# A minibinder against a TonB C-terminal domain-containing protein

This site posed the problem of binding a surface of mixed chemistry, where strands carrying aromatic, aliphatic, hydroxyl and acidic side chains lay beside lysine-bearing loops. A binder had to cover the nonpolar patches without stranding the polar groups between them. The target was a TonB C-terminal domain-containing protein from unclassified Bacteroidota, and the binder was 63 residues long. All structures and outcomes here were computed, and none was tested by experiment.

Target sequence: MSMKKLFLIFLLLSSIPVNADKKPLIEDYDEVVATAKTAIQKSIEAPEGELYLFVQENKISGRFEFELTIHEKGLVATVFVKSNEGGSIQSQNKLKDFVKNIKFDFKMPKGKSYKFSYLFNFS

Starting design: NDDDYDDDEDVFSAESQVEIFFDYLDNGDYLDAYIFASGPAFQRRVRNPRARRLYRYLRRRFA

In silico complex, binder last:
């Protein structure tokens, strides 16, 4: 392969529209919490939200307050049930599992814990 | 997994893993604490003596 062809291959590869920084870094507590809550709220919205569809498919009902902890890479580390009004244990466990597997479109500094509560109202 | 120090996987740092483990314990979720700490990332990376002692206690209970 000639040097000119090898150089052109590098140029073509470097022109691929790949976002090297997939997730923005957010450090501010209030910004992390607001962004996370907005993402959760969007997922609940009918008719396309992933959580909306999950709730409908699994017939989840009840009013649940969960405490989420988020750590680096935009991942949910823990989900704790603060309250459950009118929900079955099965509804609670399915919702908890869904929330535990949320991946947010931002990341945070390593070694920092971002904890907040969210009220899931599926009455 | 062979290299838990690589940041391209969904793996929390050792310091975060200790915090998560104690978070489960503080909430009284002892089975979840045991399951979390039984993972290869925790077992390889976490050297905190108190965390490892509590993990061994939980292992006797749940294993």
């Amino acid at each position: 392969m000639s040097m000119k062809k090898l150089f052109l291959i590098f140029l073509l590869l470097s022109s691929i529209p790949v976002n090297a920084d997939k997730k923005p870094l957010i450090e501010d507590y209030d910004e992390v919490v607001a962004t996370a809550k907005t993402a959760i709220q969007k997922s609940i919205e009918a008719p396309e939200g992933e959580l909306y569809l999950f709730v409908q498919e699994n017939k989840i009902s009840g009013r649940f307050e969960f405490e989420l902890t988020i750590h680096e890479k935009g991942l949910v580390a823990t989900v704790f049930v603060k309250s459950n009004e009118g929900g079955s244990i099965q509804s609670q466990n399915k919702l908890k599992d869904f929330v535990k597997n949320i991946k947010f479109d931002f990341k945070m500094p390593k070694g920092k814990s971002y904890k907040f509560s969210y009220l899931f109202n599926f009455s | 997994n062979d290299d838990d120090y690589d940041d391209d996987e969904d793996v929390f740092s050792a310091e975060s893993q200790v915090e998560i483990f104690f978070d489960y314990l503080d909430n009284g979720d002892y089975l979840d604490a045991y399951i979390f700490a039984s993972g290869p990332a925790f077992q390889r990376r976490v050297r905190n003596p108190r965390a490892r002692r509590l993990y061994r206690y939980l292992r006797r209970r749940f294993a």

In the starting model, a binder loop lay along target residues His71 to Ala77, and the binder's second helix ran on toward the target's Thr78 and Phe80. Each round applied two mutations to the running best, which at first was the starting design.

## The binder's loop and its neighbors

Round 1 combined F12Y and Y24F. The binder's loop residue Phe12 had rested against the target's His71, Glu72, Leu75 and Ala77, and helical Tyr24 against Thr78 and Phe80. Checked in silico, the pair looked like a downgrade. The binder shifted pose, with Tyr12 meeting target Leu75 and Lys103, and Phe24 meeting Thr69 and Ala77. Adding one hydroxyl and removing another may have disturbed the fit of either ring.

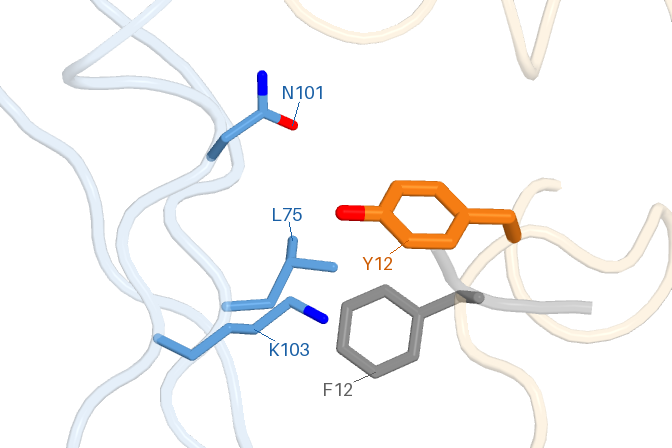
F12Y near target Leu75, Asn101 and Lys103, with the old binder laid onto the new pose (old side chain gray, new one orange, target residues blue). In every panel, a dashed line is a polar contact in that particular model; a bond that most other predictions lack is treated as absent in the text.

Round 2 tried S13H and I20T. Ser13 had hydrogen-bonded to the target's Glu72 through backbone and side chain, while Ile20, in the second helix, lay against His71 and Ala77. According to the structural model, binding decreased sharply. No reliable pose emerged. Histidine may have been too bulky for serine's place, or threonine too small and polar for isoleucine's.

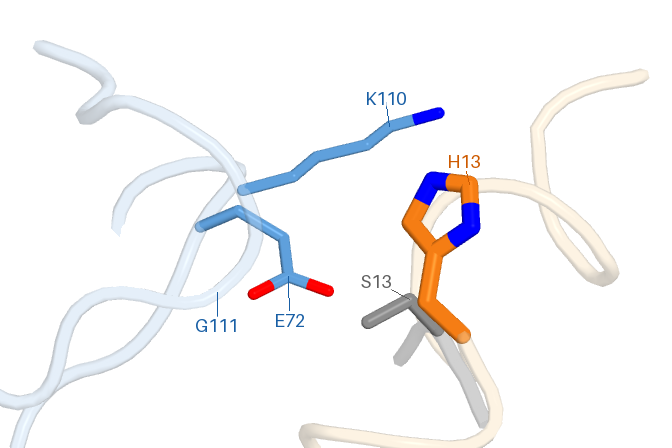
S13H near target Glu72, Lys110 and Gly111, with the variant laid onto the earlier pose.

Round 3 paired D10S, at a first-helix position without steady target contact, with F12H, at the ring beside target Leu75 and Ala77. The predicted effect on binding was strongly unfavorable. The binder could not be placed with confidence, perhaps because imidazole was too polar for that patch.

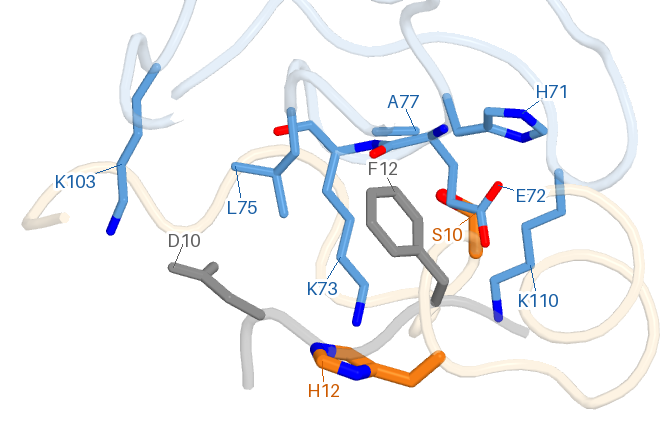
F12H and D10S near target His71, Glu72, Lys73, Leu75 and Ala77, with the variant laid onto the earlier pose.

## The helix beside the target's Phe80

Round 4 introduced N27H and N48D. Asn27, in the second helix, had touched the target's Phe80, whereas loop residue Asn48 had no lasting contact. With these mutations, the modelled complex seemed more tightly bound, and the variant became the running best. His27 kept the Phe80 contact and added a hydrogen bond to target Glu67, while Asp48 stayed off the interface. A ring that could also donate a hydrogen bond plausibly suited both neighbors, though N27H was never tested alone.

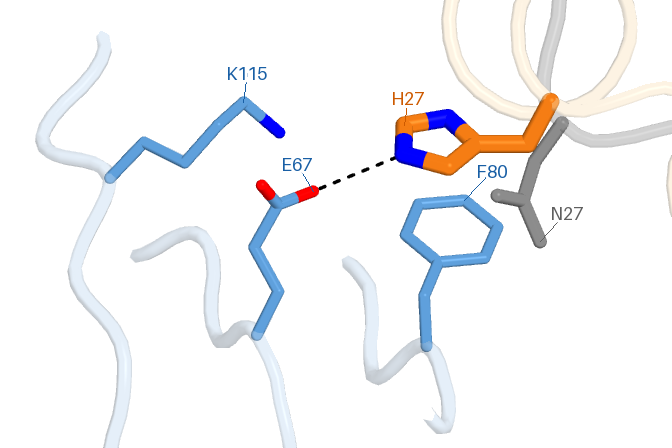
N27H beside target Glu67, Phe80 and Lys115.

## The N-terminal stretch and the core contacts

Round 5 made Y5F and F12A. Tyr5, in the binder's opening loop, had leaned on target Lys73 and Lys107, and Phe12 still covered the Leu75 patch. In silico, this looked like a large downgrade. The model found no dependable pose, possibly because alanine left most of the ring's space empty.

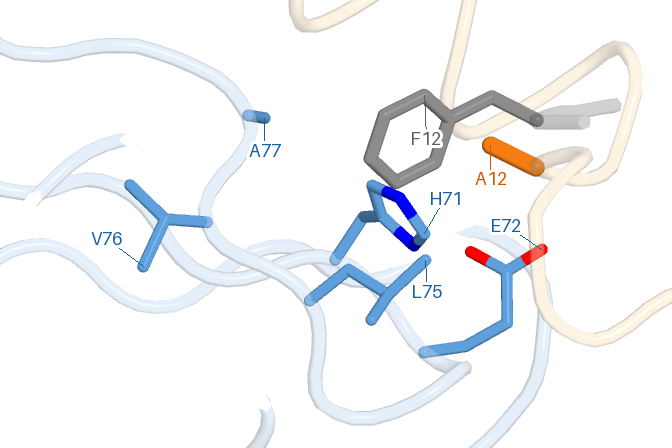
F12A beside target His71, Glu72, Leu75, Val76 and Ala77.

Round 6 replaced the same lysine-facing tyrosine with Y5W and added D23E. Helical Asp23 had hydrogen-bonded to target Thr69 and Thr78, touched Phe80 and formed a salt bridge with Lys115. The structural model predicted much weaker binding. Trp5 only grazed Lys73. Glu23 kept the salt bridge and the Thr69 bond but lost the Thr78 bond and sat near the like-charged Glu67. The binder's His27 also lost its bond to target Glu67, and Phe12 its contact with Glu72. The longer acid may have overreached a closely spaced polar network.

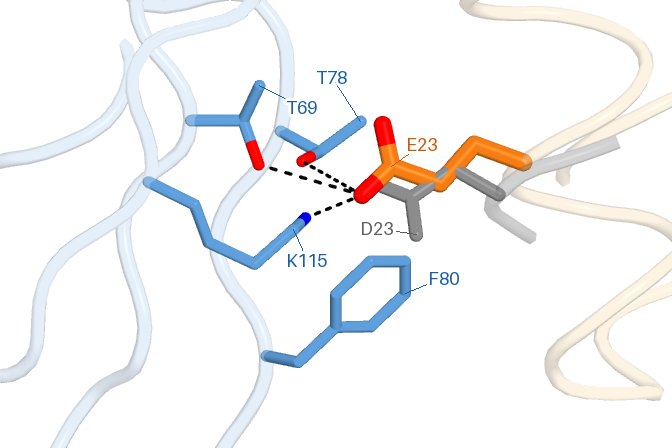
D23E beside target Thr69, Thr78, Phe80 and Lys115.

Round 7 combined Y5D and H27I, removing the ring next to target Lys73 and Lys107 and the histidine spanning Glu67 and Phe80. The computed verdict was strongly unfavorable. No pose was trustworthy. Isoleucine could not hydrogen-bond to Glu67, which may have contributed.

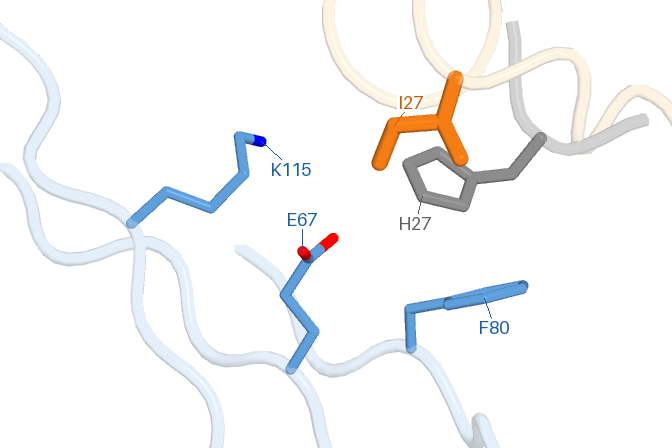
H27I beside target Glu67, Phe80 and Lys115.

Round 8 tested D3K and S16G. Loop residue Asp3 had no regular target partner, while helical Ser16 hydrogen-bonded to the target's His71 and Glu72. The predicted complex seemed far more loosely bound. Lys3 found no partner either, and Gly16 merely brushed His71. Losing the hydroxyl was the likely cost, and glycine may also have loosened the helix.

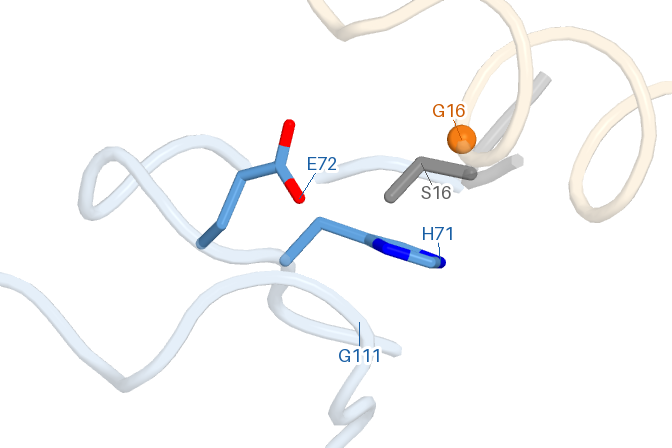
S16G beside target His71, Glu72 and Gly111.

Round 9 brought D2M and F12I. Asp2, near the binder's N-terminus, had skimmed target Lys22, and Phe12 lay between His71, Glu72, Leu75 and Ala77. The in silico check suggested a large downgrade. The binding position became uncertain. Isoleucine was hydrophobic, but its branched shape may have been a poor substitute for a flat ring.

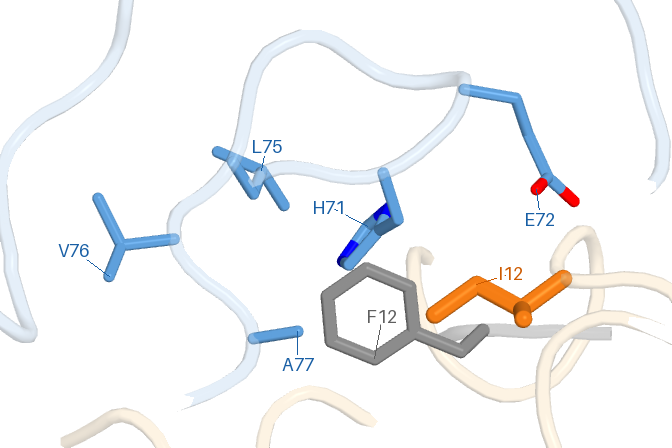
F12I beside target His71, Glu72, Leu75, Val76 and Ala77.

## Around the target's His71 and Glu72

Round 10 applied V11A and E19A. Loop residue Val11 had made a backbone hydrogen bond to target Lys73, and helical Glu19 had lain against His71. According to the model, binding increased, and this variant became the running best. Ala11 preserved the backbone bond, and Ala19 only lightly met target His71 and Ser113. Elsewhere, the binder's Ser13 gained contact with target Lys110, Ser16 bonded to the backbone of Gly111, and Ile20 settled against His71. Smaller side chains may have let the binder approach the Gly111 loop, though neither mutation could be credited separately.

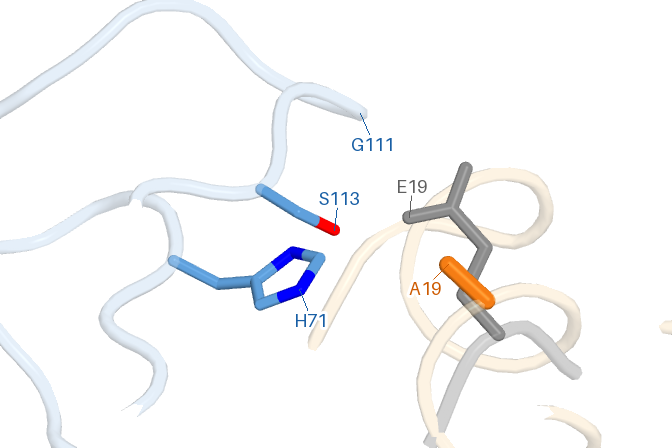
E19A beside target His71, Gly111 and Ser113.

Round 11 joined F12L and Y24F, altering the rings that faced target Leu75 and Phe80, respectively. The predicted effect was heavily unfavorable. No convincing docking remained. Leucine may have lacked the necessary flat surface, and the missing hydroxyl at position 24 may also have mattered.

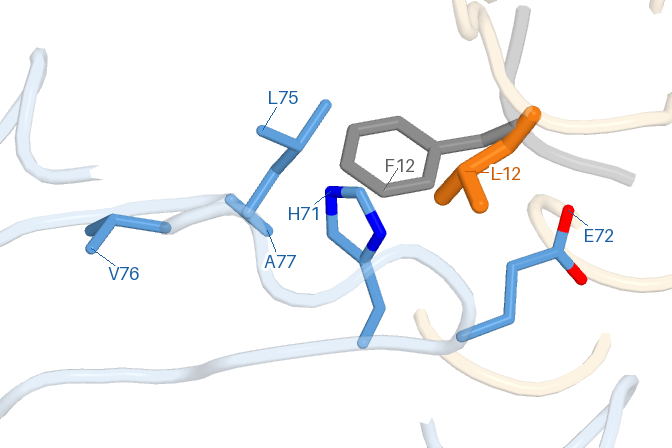
F12L beside target His71, Glu72, Leu75, Val76 and Ala77.

Round 12 made Y5L and S13T. Tyr5 by now had no steady target contact, while Ser13 bonded to target Glu72 and touched Lys110. The modelled complex seemed about as tightly bound, and the running best stayed unchanged. Leu5 remained off the interface, and Thr13 reproduced serine's contacts, presumably because it kept a hydroxyl on a short side chain.

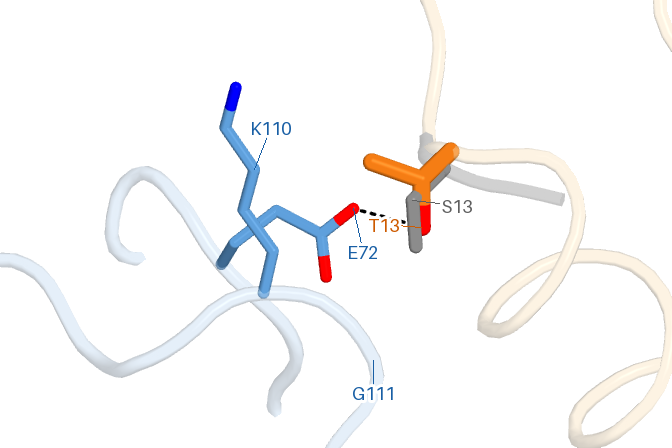
S13T beside target Glu72, Lys110 and Gly111.

Round 13 combined F12Y and S13R, changing both the ring on target Leu75 and the hydroxyl bonded to Glu72. In silico, it looked like a major downgrade. The model could not settle on a pose. Arginine complemented Glu72 in charge, but may have been too long and repelled by target Lys110. Tyrosine's added hydroxyl was another suspect.

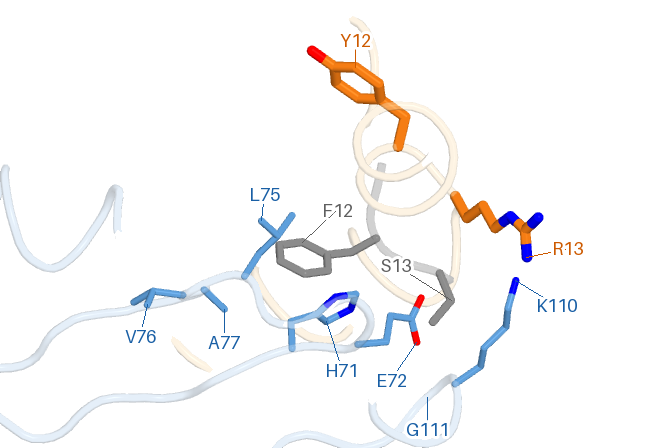
S13R and F12Y near target His71, Glu72, Leu75, Ala77, Lys110 and Gly111.

## The target's Lys73 loop and Phe80 strand

Round 14 tried E9F and Y24R. Glu9, in the first helix, had just reached target Lys73, and Tyr24 covered Thr78 and Phe80. The model predicted a steep decrease in binding. Phe9 made only glancing contact with target Lys73 and Leu75. Arg24 bonded to the Ala77 backbone but came close to the positive Lys100, and the binder's Asp23 lost its Thr78 bond and Phe80 contact. Trading ring contact for charge repulsion probably hurt.

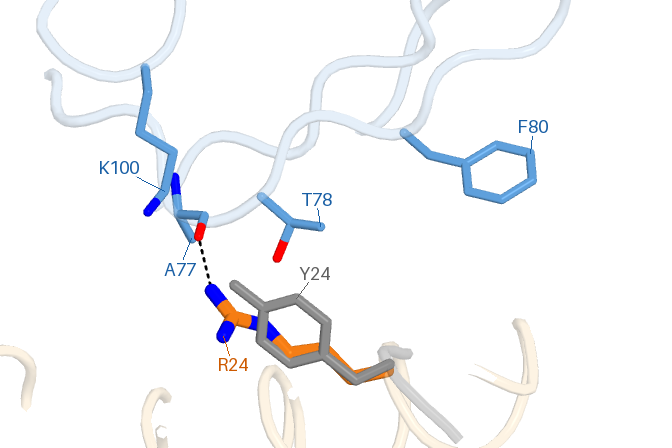
Y24R beside target Ala77, Thr78, Phe80 and Lys100.

Round 15 paired F12L with H27R, replacing the ring on the target's Leu75 patch and the histidine between Glu67 and Phe80. The computed call was strongly unfavorable. No credible pose resulted. Arginine could in principle pair with Glu67, but the accompanying loss of Phe12 obscured its effect.

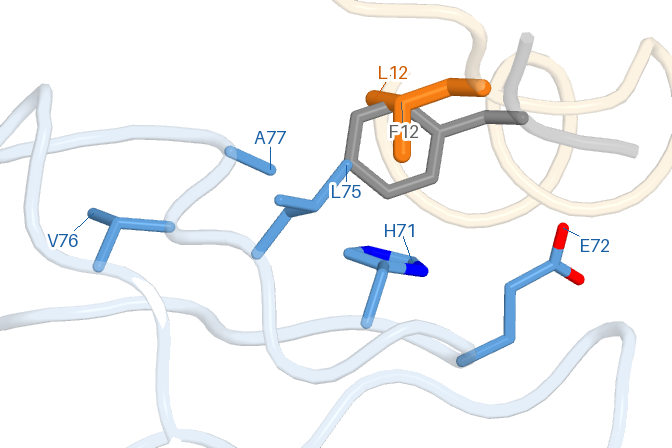
F12L beside target His71, Glu72, Leu75, Val76 and Ala77.

Round 16 tested D10N and H27M. Asp10 had made faint contact with target Lys73, while His27 bonded to Glu67 and touched Phe80. The predicted complex seemed much more loosely bound. Its pose was again unreliable. Methionine, like isoleucine, offered Glu67 no hydrogen bond, although losing a negative charge near Lys73 could also have contributed.

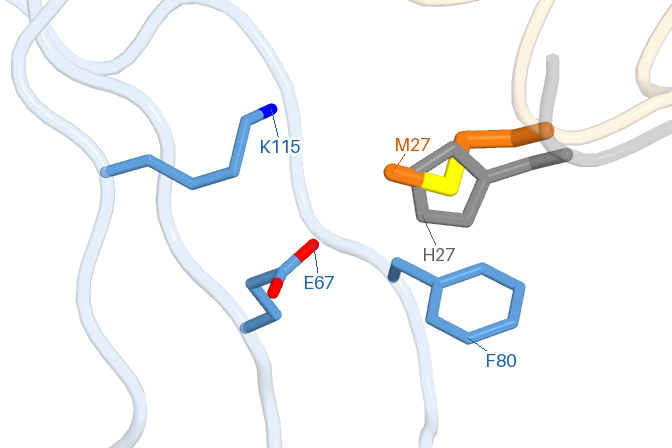
H27M beside target Glu67, Phe80 and Lys115.

## What this target asked of a binder

The overall best was the round 10 design, carrying V11A, E19A, N27H and N48D. Its predicted binding was far better than the starting design's, with a confidently modelled interface.

Final design: NDDDYDDDEDAFSAESQVAIFFDYLDHGDYLDAYIFASGPAFQRRVRDPRARRLYRYLRRRFA

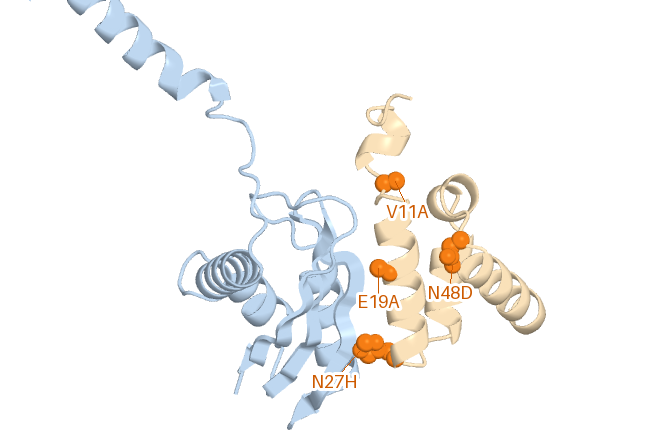
The final complex, with the target pale blue, the binder pale orange and side chains that differ from the start as orange spheres.

Because mutations came in pairs, the preferences at single positions were inferences. In the binder's loop, the predictions favored phenylalanine at 12, against the target's His71, Glu72, Leu75 and Ala77, and every variant replacing it fared worse. They favored a short hydroxyl side chain, serine or threonine, at 13 for target Glu72. Alanine sufficed at 11, where the backbone made the bond to target Lys73.

Along the binder's helix, the predictions favored Ser16 for hydrogen bonds to target His71, Glu72 and Gly111, a small residue at 19, and hydrophobic Ile20 against His71 and Ala77. The short acid Asp23 linked target Thr69, Thr78 and Lys115, despite lying near Glu67 in the final model. Tyr24 covered the target's Thr78 and Phe80, and His27 supplied both a ring for Phe80 and a donor for Glu67.

The predictions argued against bulk at binder position 13, glycine at 16, a longer acid at 23, a positive charge at 24 near target Lys100, and purely nonpolar side chains at 27.